Mutations in an antibody Fv modelled against thiamine biosynthesis protein ThiS

The target is ThiS from Desulfotignum, a small sulfur carrier protein of thiamine biosynthesis. The site lies across its β-strands and the adjoining loops, with a helical segment at one edge.

Target sequence: MEIELRLYGGLNRYAPDGQTCSACLVAPSATISDAVTRLGIPGTVHITVLRNGRREDMSTRLEPGDTLTLLPDIDGG

Starting Fv: VH: EVQLVQSGAEVKKPGSSVKVSCKASGYTFTYSIINWVRQAPGQGLEWMGEIDLLSDDTFYAQKFQGRVTITADKSTSTAYMELSSLRSEDTAVYYCAREEFDVEKLGMFDYWGQGTTVTVSS VL: DIQMTQSPSSLSASVGDRVTITCRISENVYSQLAWYQQKPGKAPKLLIYAADSLEDGVPSRFSGSGSGTDFTLTISSLQPEDFATYYCQHGKKMTRTFGQGTKLEIK

Co-folded model of the target and the binder:
């Protein structure tokens, strides 16, 4: 199934093509964790993941057309 | 308090360029995205582009691709927007606006500069 | 292209009226929708973020609702200072757009 992946704050460097916004194919039963783990982001890089603009458990199953947004954990001003 | 203070009004001839500055204060400049939005007289708001200040990545609206350049100087907490090959249709008020790395406010502009009037006339 | 249409384009109402402005979007933006107020000669001011969350310092007579493609801004009891143009804006990255605006006149 296809989802949209959006990467903020330089996280696009972990995408295969370096794009900040891209379509991504995942297995039909993939979770948020499955999709994020495929990027290979180092465990020392702390991130926040949003599904369709909201925080959800990493075990949440994705649906076709979902948008995953990743941003680095930072203190906002 | 968060403030975005823009450079003063400009009068330009067709074919020239303009560079508008936006100085930020009251927050950590590099933990934000600066967006540029313009408004022609009597018209609505038009998004031009952005710079992600954590990564220095820039993104431009298709209409302005090739004419707009957005940059920043992190040492002075100042963003810049340069628009080249000016036409009379580019006469507008140009705003900078802050987008914060906030889960609920991502993609939305919580603080705006006062605006910079750019007039393009021969 | 994401199309955004506000209704109505202009509106006259009396002090104390309940006013409703709608925004329809050609694509599902979930709750990534903001409302802005702009007075003549002034920069826009954020009123509502995430479709229904009130920005700090905004009077509680303002509220937002909706998700997906249909969104509503409501002013529960119109005040004289609410004369302005109101814009919806989606926060979907790389396709950011504003609605065409709704001019609110008090009559």
């Amino acid at each position: 199934m296809e989802i949209e992946l959006r990467l903020y704050g330089g996280l696009n460097r972990y995408a295969p093509d370096g794009q900040t916004c891209s379509a991504c194919l995942v297995a039909p039963s993939a979770t948020i964790s499955d999709a994020v783990t495929r990027l290979g982001i180092p465990g020392t890089v702390h991130i926040t993941v949003l599904r369709n603009g909201r925080r959800e458990d990493m075990s949440t199953r994705l649906e076709p057309g979902d948008t995953l947004t990743l941003l680095p954990d930072i203190d906002g001003g | 308090e968060v403030q975005l203070v823009q450079s003063g009004a400009e009068v330009k001839k067709p074919g020239s360029s303009v560079k508008v500055s936006c100085k930020a204060s009251g927050y950590t400049f590099t933990y934000s995205i600066i967006n540029w939005v313009r408004q022609a007289p009597g018209q609505g708001l038009e998004w031009m582009g952005e710079i992600d200040l954590l990564s220095d990545d820039t993104f431009y609206a298709q209409k302005f691709q090739g004419r707009v350049t957005i940059t920043a100087d992190k040492s002075t907490s100042t963003a810049y927007m340069e628009l080249s090959s000016l036409r009379s249709e580019d006469t507008a008020v140009y705003y900078c606006a802050r987008e914060e790395f906030d889960v609920e406010k991502l993609g939305m502009f919580d603080y705006w500069g006062q605006g910079t009037t750019v007039t393009v006339s021969s | 292209d994401i199309q955004m249409t506000q209704s109505p384009s202009s509106l006259s109402a009396s002090v104390g009226d309940r006013v409703t402005i709608t925004c329809r979007i050609s694509e599902n933006v979930y709750s990534q929708l903001a409302w802005y107020q702009q007075k003549p000669g002034k920069a826009p001011k954020l009123l509502i973020y995430a479709a229904d969350s009130l920005e700090d310092g905004v009077p509680s007579r303002f509220s937002g609702s909706g998700s997906g493609t249909d969104f509503t801004l409501t002013i529960s009891s119109l005040q004289p200072e609410d004369f302005a143009t109101y814009y919806c804006q989606h926060g979907k990255k790389m396709t950011r757009t504003f609605g065409q605006g709704t001019k609110l006149e008090i009559k």

All structures and effects on binding described here are computed predictions, and none has been measured. Residues are numbered sequentially along each chain, not by an antibody scheme. Antibody residues are marked heavy or light, and unmarked residues belong to ThiS. Each mutant is compared with its parent, the best design up to that point.

In the starting model, the heavy chain gathers around the target loop bearing Y8 and G9. Heavy I33, heavy F101, heavy L106 and light K93 lie against Y8, while heavy L54 rests on G9 and heavy D52 hydrogen-bonds to the G9 backbone. Heavy F101 also reaches G9, L71 and I74. Further out, heavy Y31 meets I74, heavy F59 meets T20, and heavy V103 lies against L50 and R55. Light Y30 contacts N52, and light K92 forms a salt bridge with E4.

(1) Heavy Y31H leaves the modelled interaction about the same. In this CDR-H1 position, histidine lies against I74 as tyrosine does, although heavy F101 loses its contact with L71. Either ring appears able to cover the nonpolar I74 side chain, with no evident advantage to the smaller one. The starting design remains the parent.

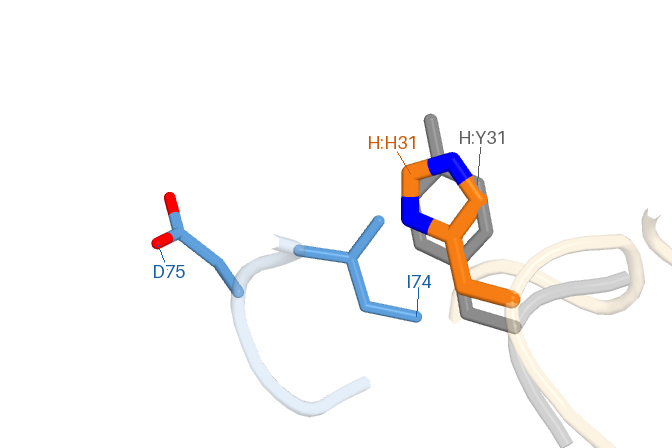
Heavy Y31H with target I74 and D75, showing the old side chain in gray, the new one in orange and the target residues in blue. Only one of the repeated predictions is pictured each time, with dashes for its possible hydrogen bonds; the text follows the consensus of the predictions, so the two can differ.

(2) Heavy Y31E + heavy D52A + heavy L106I gives a predicted loss. In the parent these residues contact I74, the G9 backbone and Y8, respectively. The mutant cannot be placed reliably on the target, so its contacts are unknown. Alanine cannot supply the side-chain hydrogen bond of heavy D52, which is one plausible cost, but the effects of the three mutations cannot be separated. None is kept.

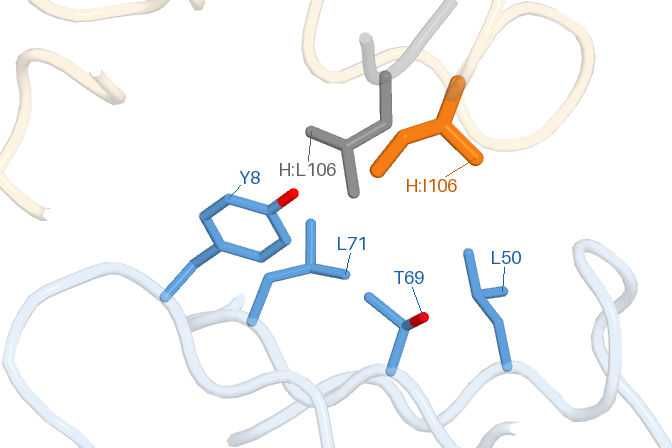
Heavy L106I with target Y8, L50, T69 and L71.

(3) Light Q32M makes the modelled interaction stronger. The glutamine in CDR-L1 only grazes R6, whereas methionine settles against N52 and G53. Elsewhere, heavy D57 gains contact with T20. A glycine leaves the neighbouring backbone exposed, and a flexible, nonpolar side chain probably fits this surface better than an amide that must shed water to approach it. This mutant becomes the parent.

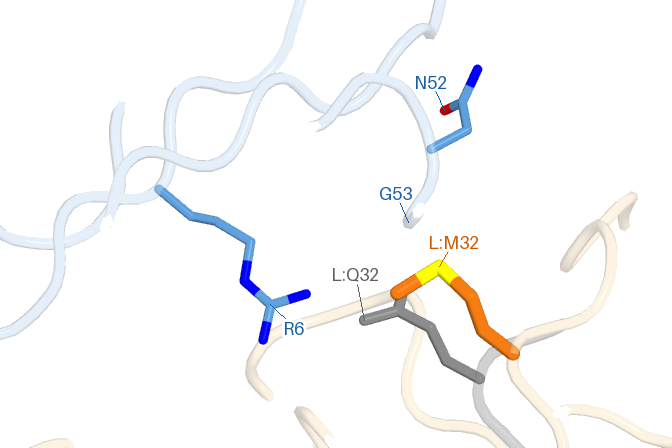
Light Q32M with target R6, N52 and G53.

(4) With light M94I, the modelled interaction gets weaker. Methionine in CDR-L3 spans R6 and C21, while isoleucine retains only C21. In this parent, the shorter, β-branched side chain seems to give up contact with the arginine without finding a replacement. The parent is unchanged.

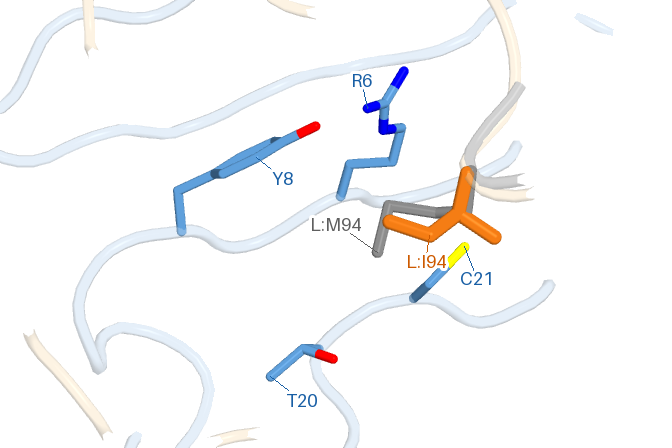
Light M94I with target R6, Y8, T20 and C21.

(5) Light Y30D causes a large predicted loss. In the parent, this CDR-L1 tyrosine both lies against N52 and hydrogen-bonds to it. Aspartate stays in contact but loses the bond, and a new contact between heavy L54 and P72 does not compensate. The tyrosine's reach and broad ring probably both matter, and a negative charge may be unwelcome near D66. Tyrosine is retained.

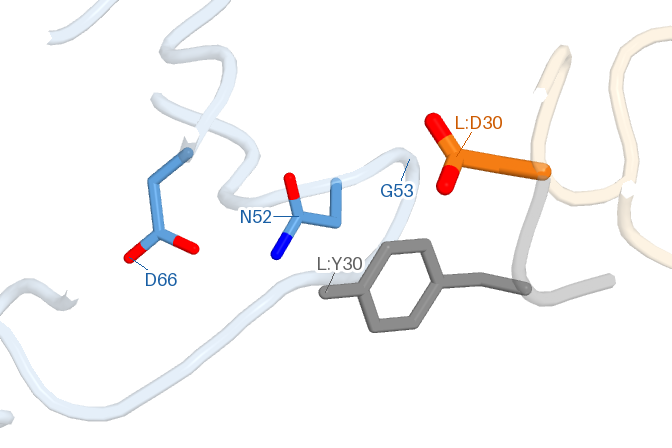
Light Y30D with target N52, G53 and D66.

(6) Light T95P weakens the modelled interaction. Neither residue makes a persistent contact with ThiS from this CDR-L3 position, but the adjacent light M94 loses its contact with C21. The effect is therefore likely to be indirect: proline restricts the backbone and removes its amide hydrogen, which may change how the loop presents its other residues. The mutation is dropped.

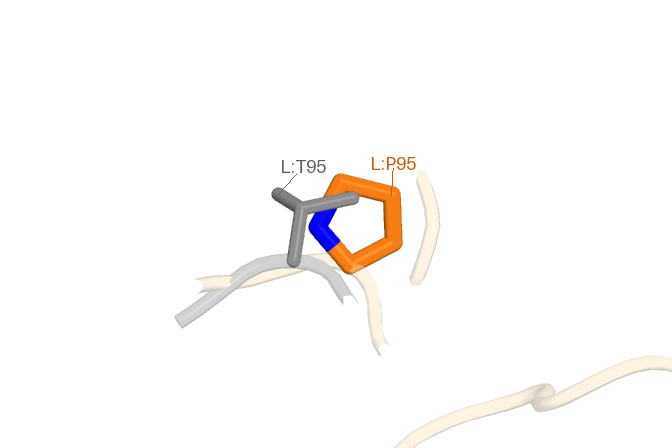
Light T95P, with no target residue near enough to be drawn.

(7) Heavy L54P yields a predicted gain. Proline rests on G9 just as leucine does, and the differences appear around it. In CDR-H2, heavy E50 gains a hydrogen bond to Y8, heavy D52 comes against Y8, and heavy D57 exchanges a hydrogen bond to N12 for one to the T20 backbone. A close approach between the positive charges of light R96 and target R6 also disappears. The compact, rigid proline may favor a loop shape that brings its neighbours closer to the target. The mutation is carried forward with light Q32M.

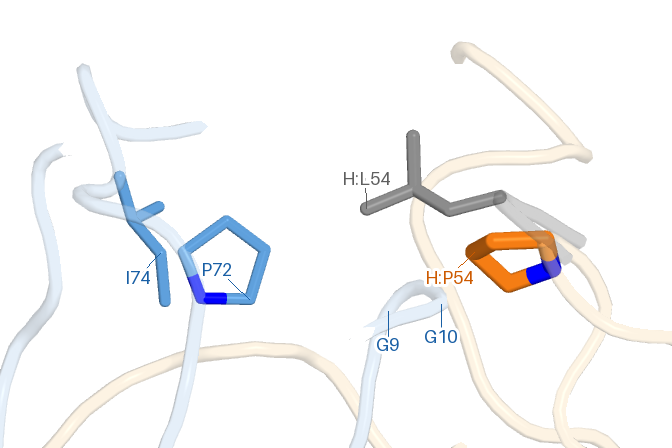
Heavy L54P with target G9, G10, P72 and I74.

(8) Heavy I33L results in a predicted loss. Both isomers contact Y8 from CDR-H1. With leucine, however, the heavy E50 hydrogen bond to Y8 and the heavy D52 contact with Y8 disappear, and heavy D57 returns from the T20 backbone to N12. This reverses much of the rearrangement seen with heavy L54P, suggesting that the pocket around Y8 depends on side-chain shape as well as hydrophobicity. Isoleucine stays.

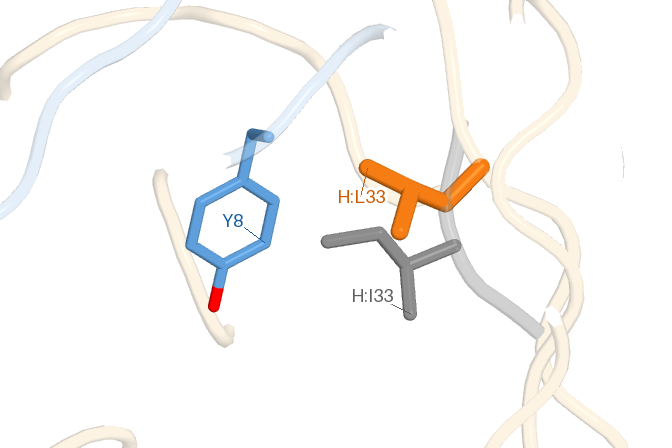
Heavy I33L with target Y8.

(9) Light G91R makes the modelled interaction much weaker. The parent's CDR-L3 glycine hydrogen-bonds to R6 through its backbone, and no dependable arrangement of the complex emerges for the mutant. A reasonable inference is that arginine crowds a close backbone approach while placing a positive charge beside that of R6. The parent is retained.

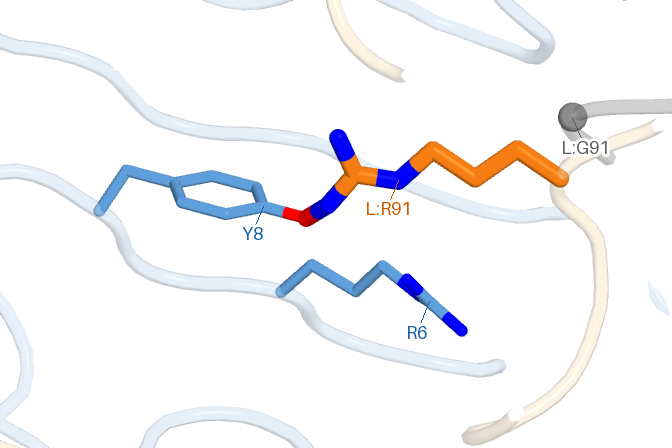
Light G91R with target R6 and Y8.

(10) Heavy D57E produces a large predicted loss. Glutamate preserves the aspartate's contact with T20, including hydrogen bonds to its side chain and backbone, and contacts appear between heavy F59 and T20 and between heavy V103 and R55. Across the interface, though, the backbones of light K92 and light M94 lose their hydrogen bonds to T67 and E4, and light R96 again sits close to R6. The longer side chain may hold T20 at the price of shifting CDR-L3 on the target strands. The mutation is not kept.

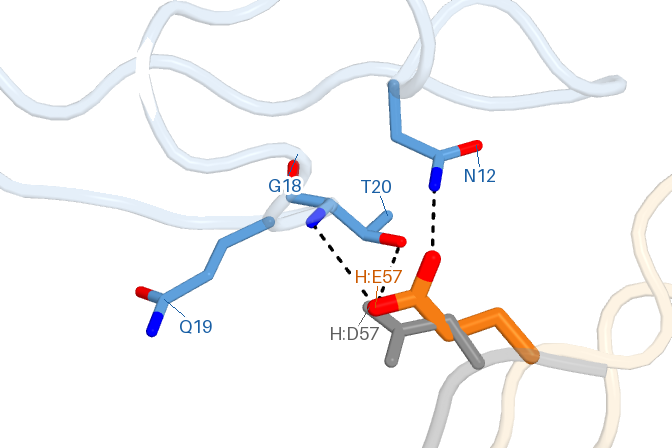
Heavy D57E with target N12, G18, Q19 and T20.

(11) Heavy S55G + light S31N + light M94I strengthens the modelled interaction. Heavy S55 only skims G10, N12 and T20, and glycine keeps just a marginal contact with G10. Light N31 brushes R54, where serine had no lasting contact. Light I94 keeps the backbone hydrogen bond to E4 and lies against E4 instead of R6 and C21. Meanwhile, heavy D52 gains a hydrogen bond to the G10 backbone, heavy D57 leaves T20 to bond with N12, and heavy F59 contacts T20. Glycine may let CDR-H2 turn more closely against the target, but no single mutation can be credited. Light M94I was unfavorable alone in an earlier parent, so it may either suit this background or be outweighed by its partners. All three pass into the new parent.

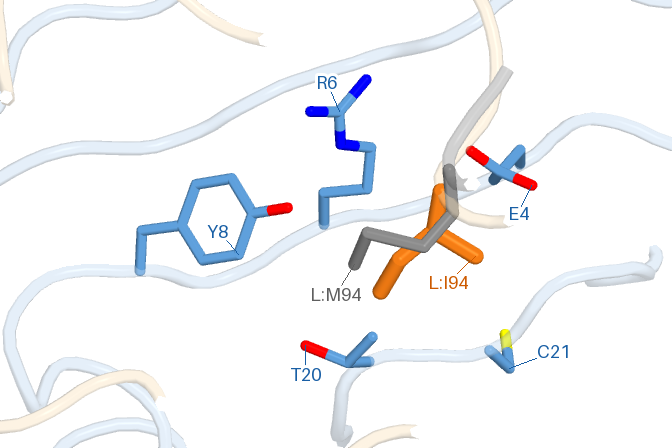
Light M94I with target E4, R6, Y8, T20 and C21.

(12) For heavy Y31N + light Y30N + light M32Q, the predicted loss is large. Heavy position 31 gives up only a faint contact with I74. Light N30 bonds to the N52 backbone and leans on R54, while light Q32 contacts G53 and bonds to its backbone, so neither side chain now lies against N52. Heavy L106 gains contact with Y8, but heavy E50 loses its hold on Y8 and heavy D52 its bond to G10. The new polar contacts seem a poor substitute for covering N52 with tyrosine and methionine, in agreement with mutants 3 and 5. The parent stands.

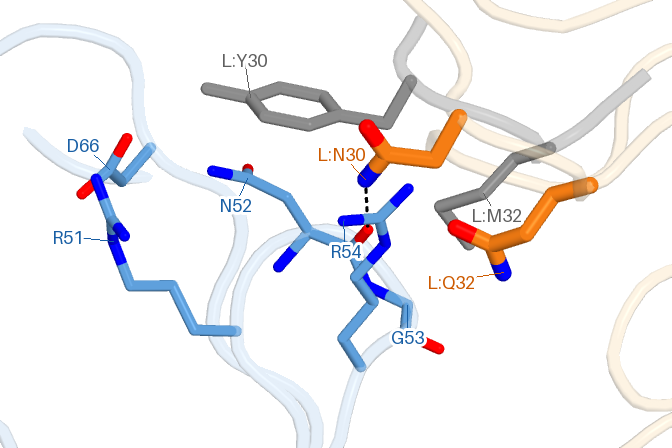
Light Y30N + light M32Q with target R51, N52, G53, R54 and D66.

(13) Light Y30N + light K92H + light I94F leaves the modelled interaction much weaker. In the parent, light Y30 holds N52 and light I94 holds E4. Light K92 lies along N52 and T67, hydrogen-bonding to the G65 backbone and, through both side chain and backbone, to T67. The mutant's position on the target is too uncertain for contacts to be assigned. Histidine probably lacks the reach to reproduce the lysine's network, although any of the three mutations may contribute. All are discarded.

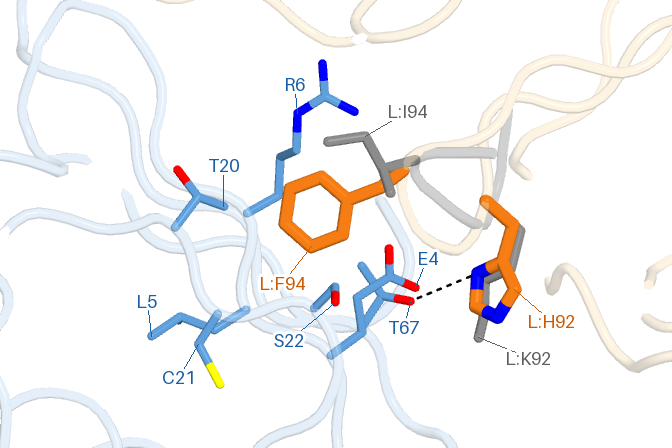
Light I94F + light K92H with target E4, L5, R6, T20, C21, S22 and T67.

(14) Heavy L53V brings a predicted gain. Neither leucine nor valine contacts the target consistently, but their CDR-H2 neighbours change: heavy P54 extends its contact to G10, and the heavy G55 backbone bonds to N12 as heavy D57 loses its own bond there. The smaller, β-branched residue may help seat the loop. The gain comes despite framework residue heavy K74 approaching the similarly charged R13. This mutant becomes the parent.

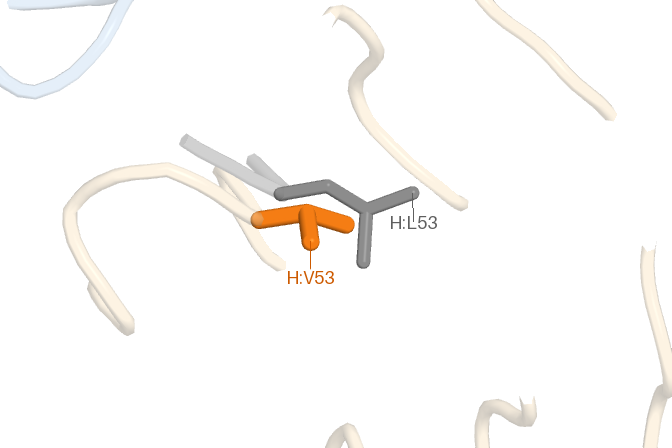
Heavy L53V, with no target residue near enough to be drawn.

(15) Light Y30I + light G91R + light I94F leads to a large predicted loss. Light I30 contacts R54 in place of N52, and light K92 also loses contact with N52. Light R91 forfeits the backbone hydrogen bond to R6 and only grazes R6, Y8 and T69. Light F94 reaches beyond E4 and R6 to T20 and S22, but loses the backbone bond to E4, and heavy P54 slips off G10. A new salt bridge from heavy E50 to R6 and a heavy F101 contact with I74 do not make up the difference. Bulkier side chains may be displacing the CDR-L3 backbone, and light G91R was already very costly alone. The parent is kept.

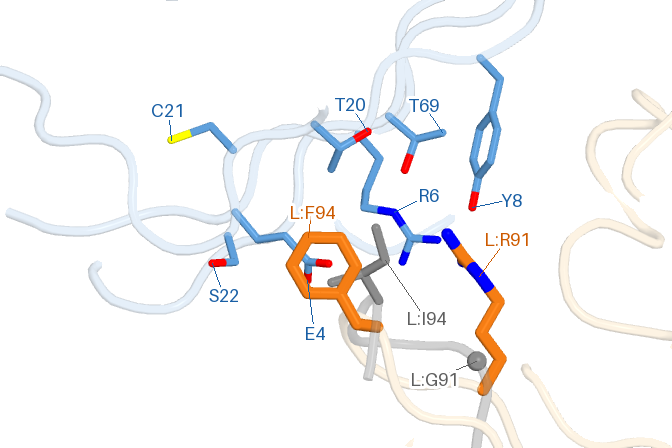
Light I94F + light G91R with target E4, R6, Y8, T20, C21, S22 and T69.

(16) With heavy P54F, the modelled interaction gets weaker. Phenylalanine still covers G9 and G10, while heavy Y31 and heavy F101 gain contact with I74, and light I94 with T20. However, the hydrogen bonds from heavy D52 to G10 and from heavy G55 to N12 are lost. Since proline outperforms both leucine and phenylalanine here, loop shape appears to matter more than nonpolar bulk. Proline is retained.

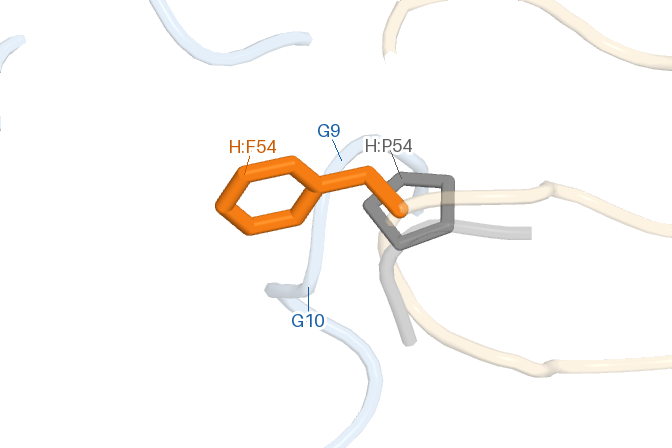
Heavy P54F with target G9 and G10.

The best design overall is mutant 14, which carries heavy L53V + heavy L54P + heavy S55G + light S31N + light Q32M + light M94I. Its modelled interaction is much stronger than that of the starting Fv, and its interface is predicted with confidence.

Final Fv: VH: EVQLVQSGAEVKKPGSSVKVSCKASGYTFTYSIINWVRQAPGQGLEWMGEIDVPGDDTFYAQKFQGRVTITADKSTSTAYMELSSLRSEDTAVYYCAREEFDVEKLGMFDYWGQGTTVTVSS VL: DIQMTQSPSSLSASVGDRVTITCRISENVYNMLAWYQQKPGKAPKLLIYAADSLEDGVPSRFSGSGSGTDFTLTISSLQPEDFATYYCQHGKKITRTFGQGTKLEIK

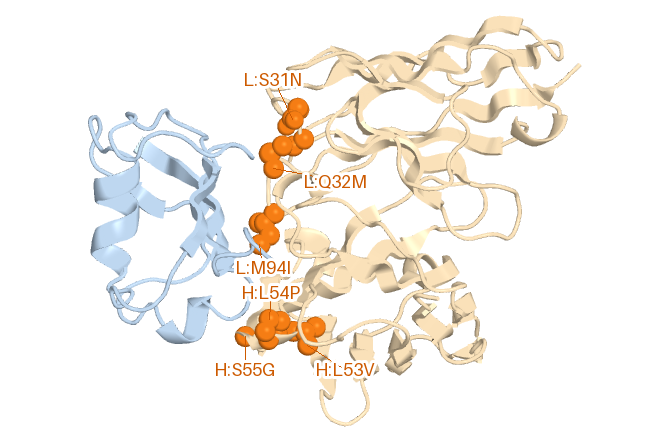
The whole final complex, with ThiS in pale blue, the Fv in pale orange and the side chains that differ from the start as orange spheres.

On the heavy side, the predictions favor a binder that encloses Y8 and follows the exposed backbone of G9 and G10. Y8 is held by the β-branched heavy I33, the aromatic heavy F101 and the acidic heavy E50 and heavy D52, the last of which also bonds to the glycine backbones. Valine, proline and glycine at heavy positions 53 to 55 appear to shape the loop for this fit, although the glycine was only tested in combination. Aspartate is preferred to glutamate at heavy position 57, whereas heavy position 31 tolerates histidine. Heavy F59 on T20 and heavy V103 on L50 supply further nonpolar contact.

On the light side, the predictions favor tyrosine at position 30 and methionine at position 32 over the N52 and G53 loop. They also favor a CDR-L3 whose backbone can hydrogen-bond to E4, R6 and T67, with glycine at light position 91, a long lysine at 92 and an aliphatic residue at 94. They disfavor short polar residues at light position 30, arginine at light position 91 and proline at light position 95, and more generally side chains that add surface contact at the expense of backbone hydrogen bonds. Like charges remain close between heavy K74 and R13 and between light R96 and R6, and mutation of either antibody residue is untested.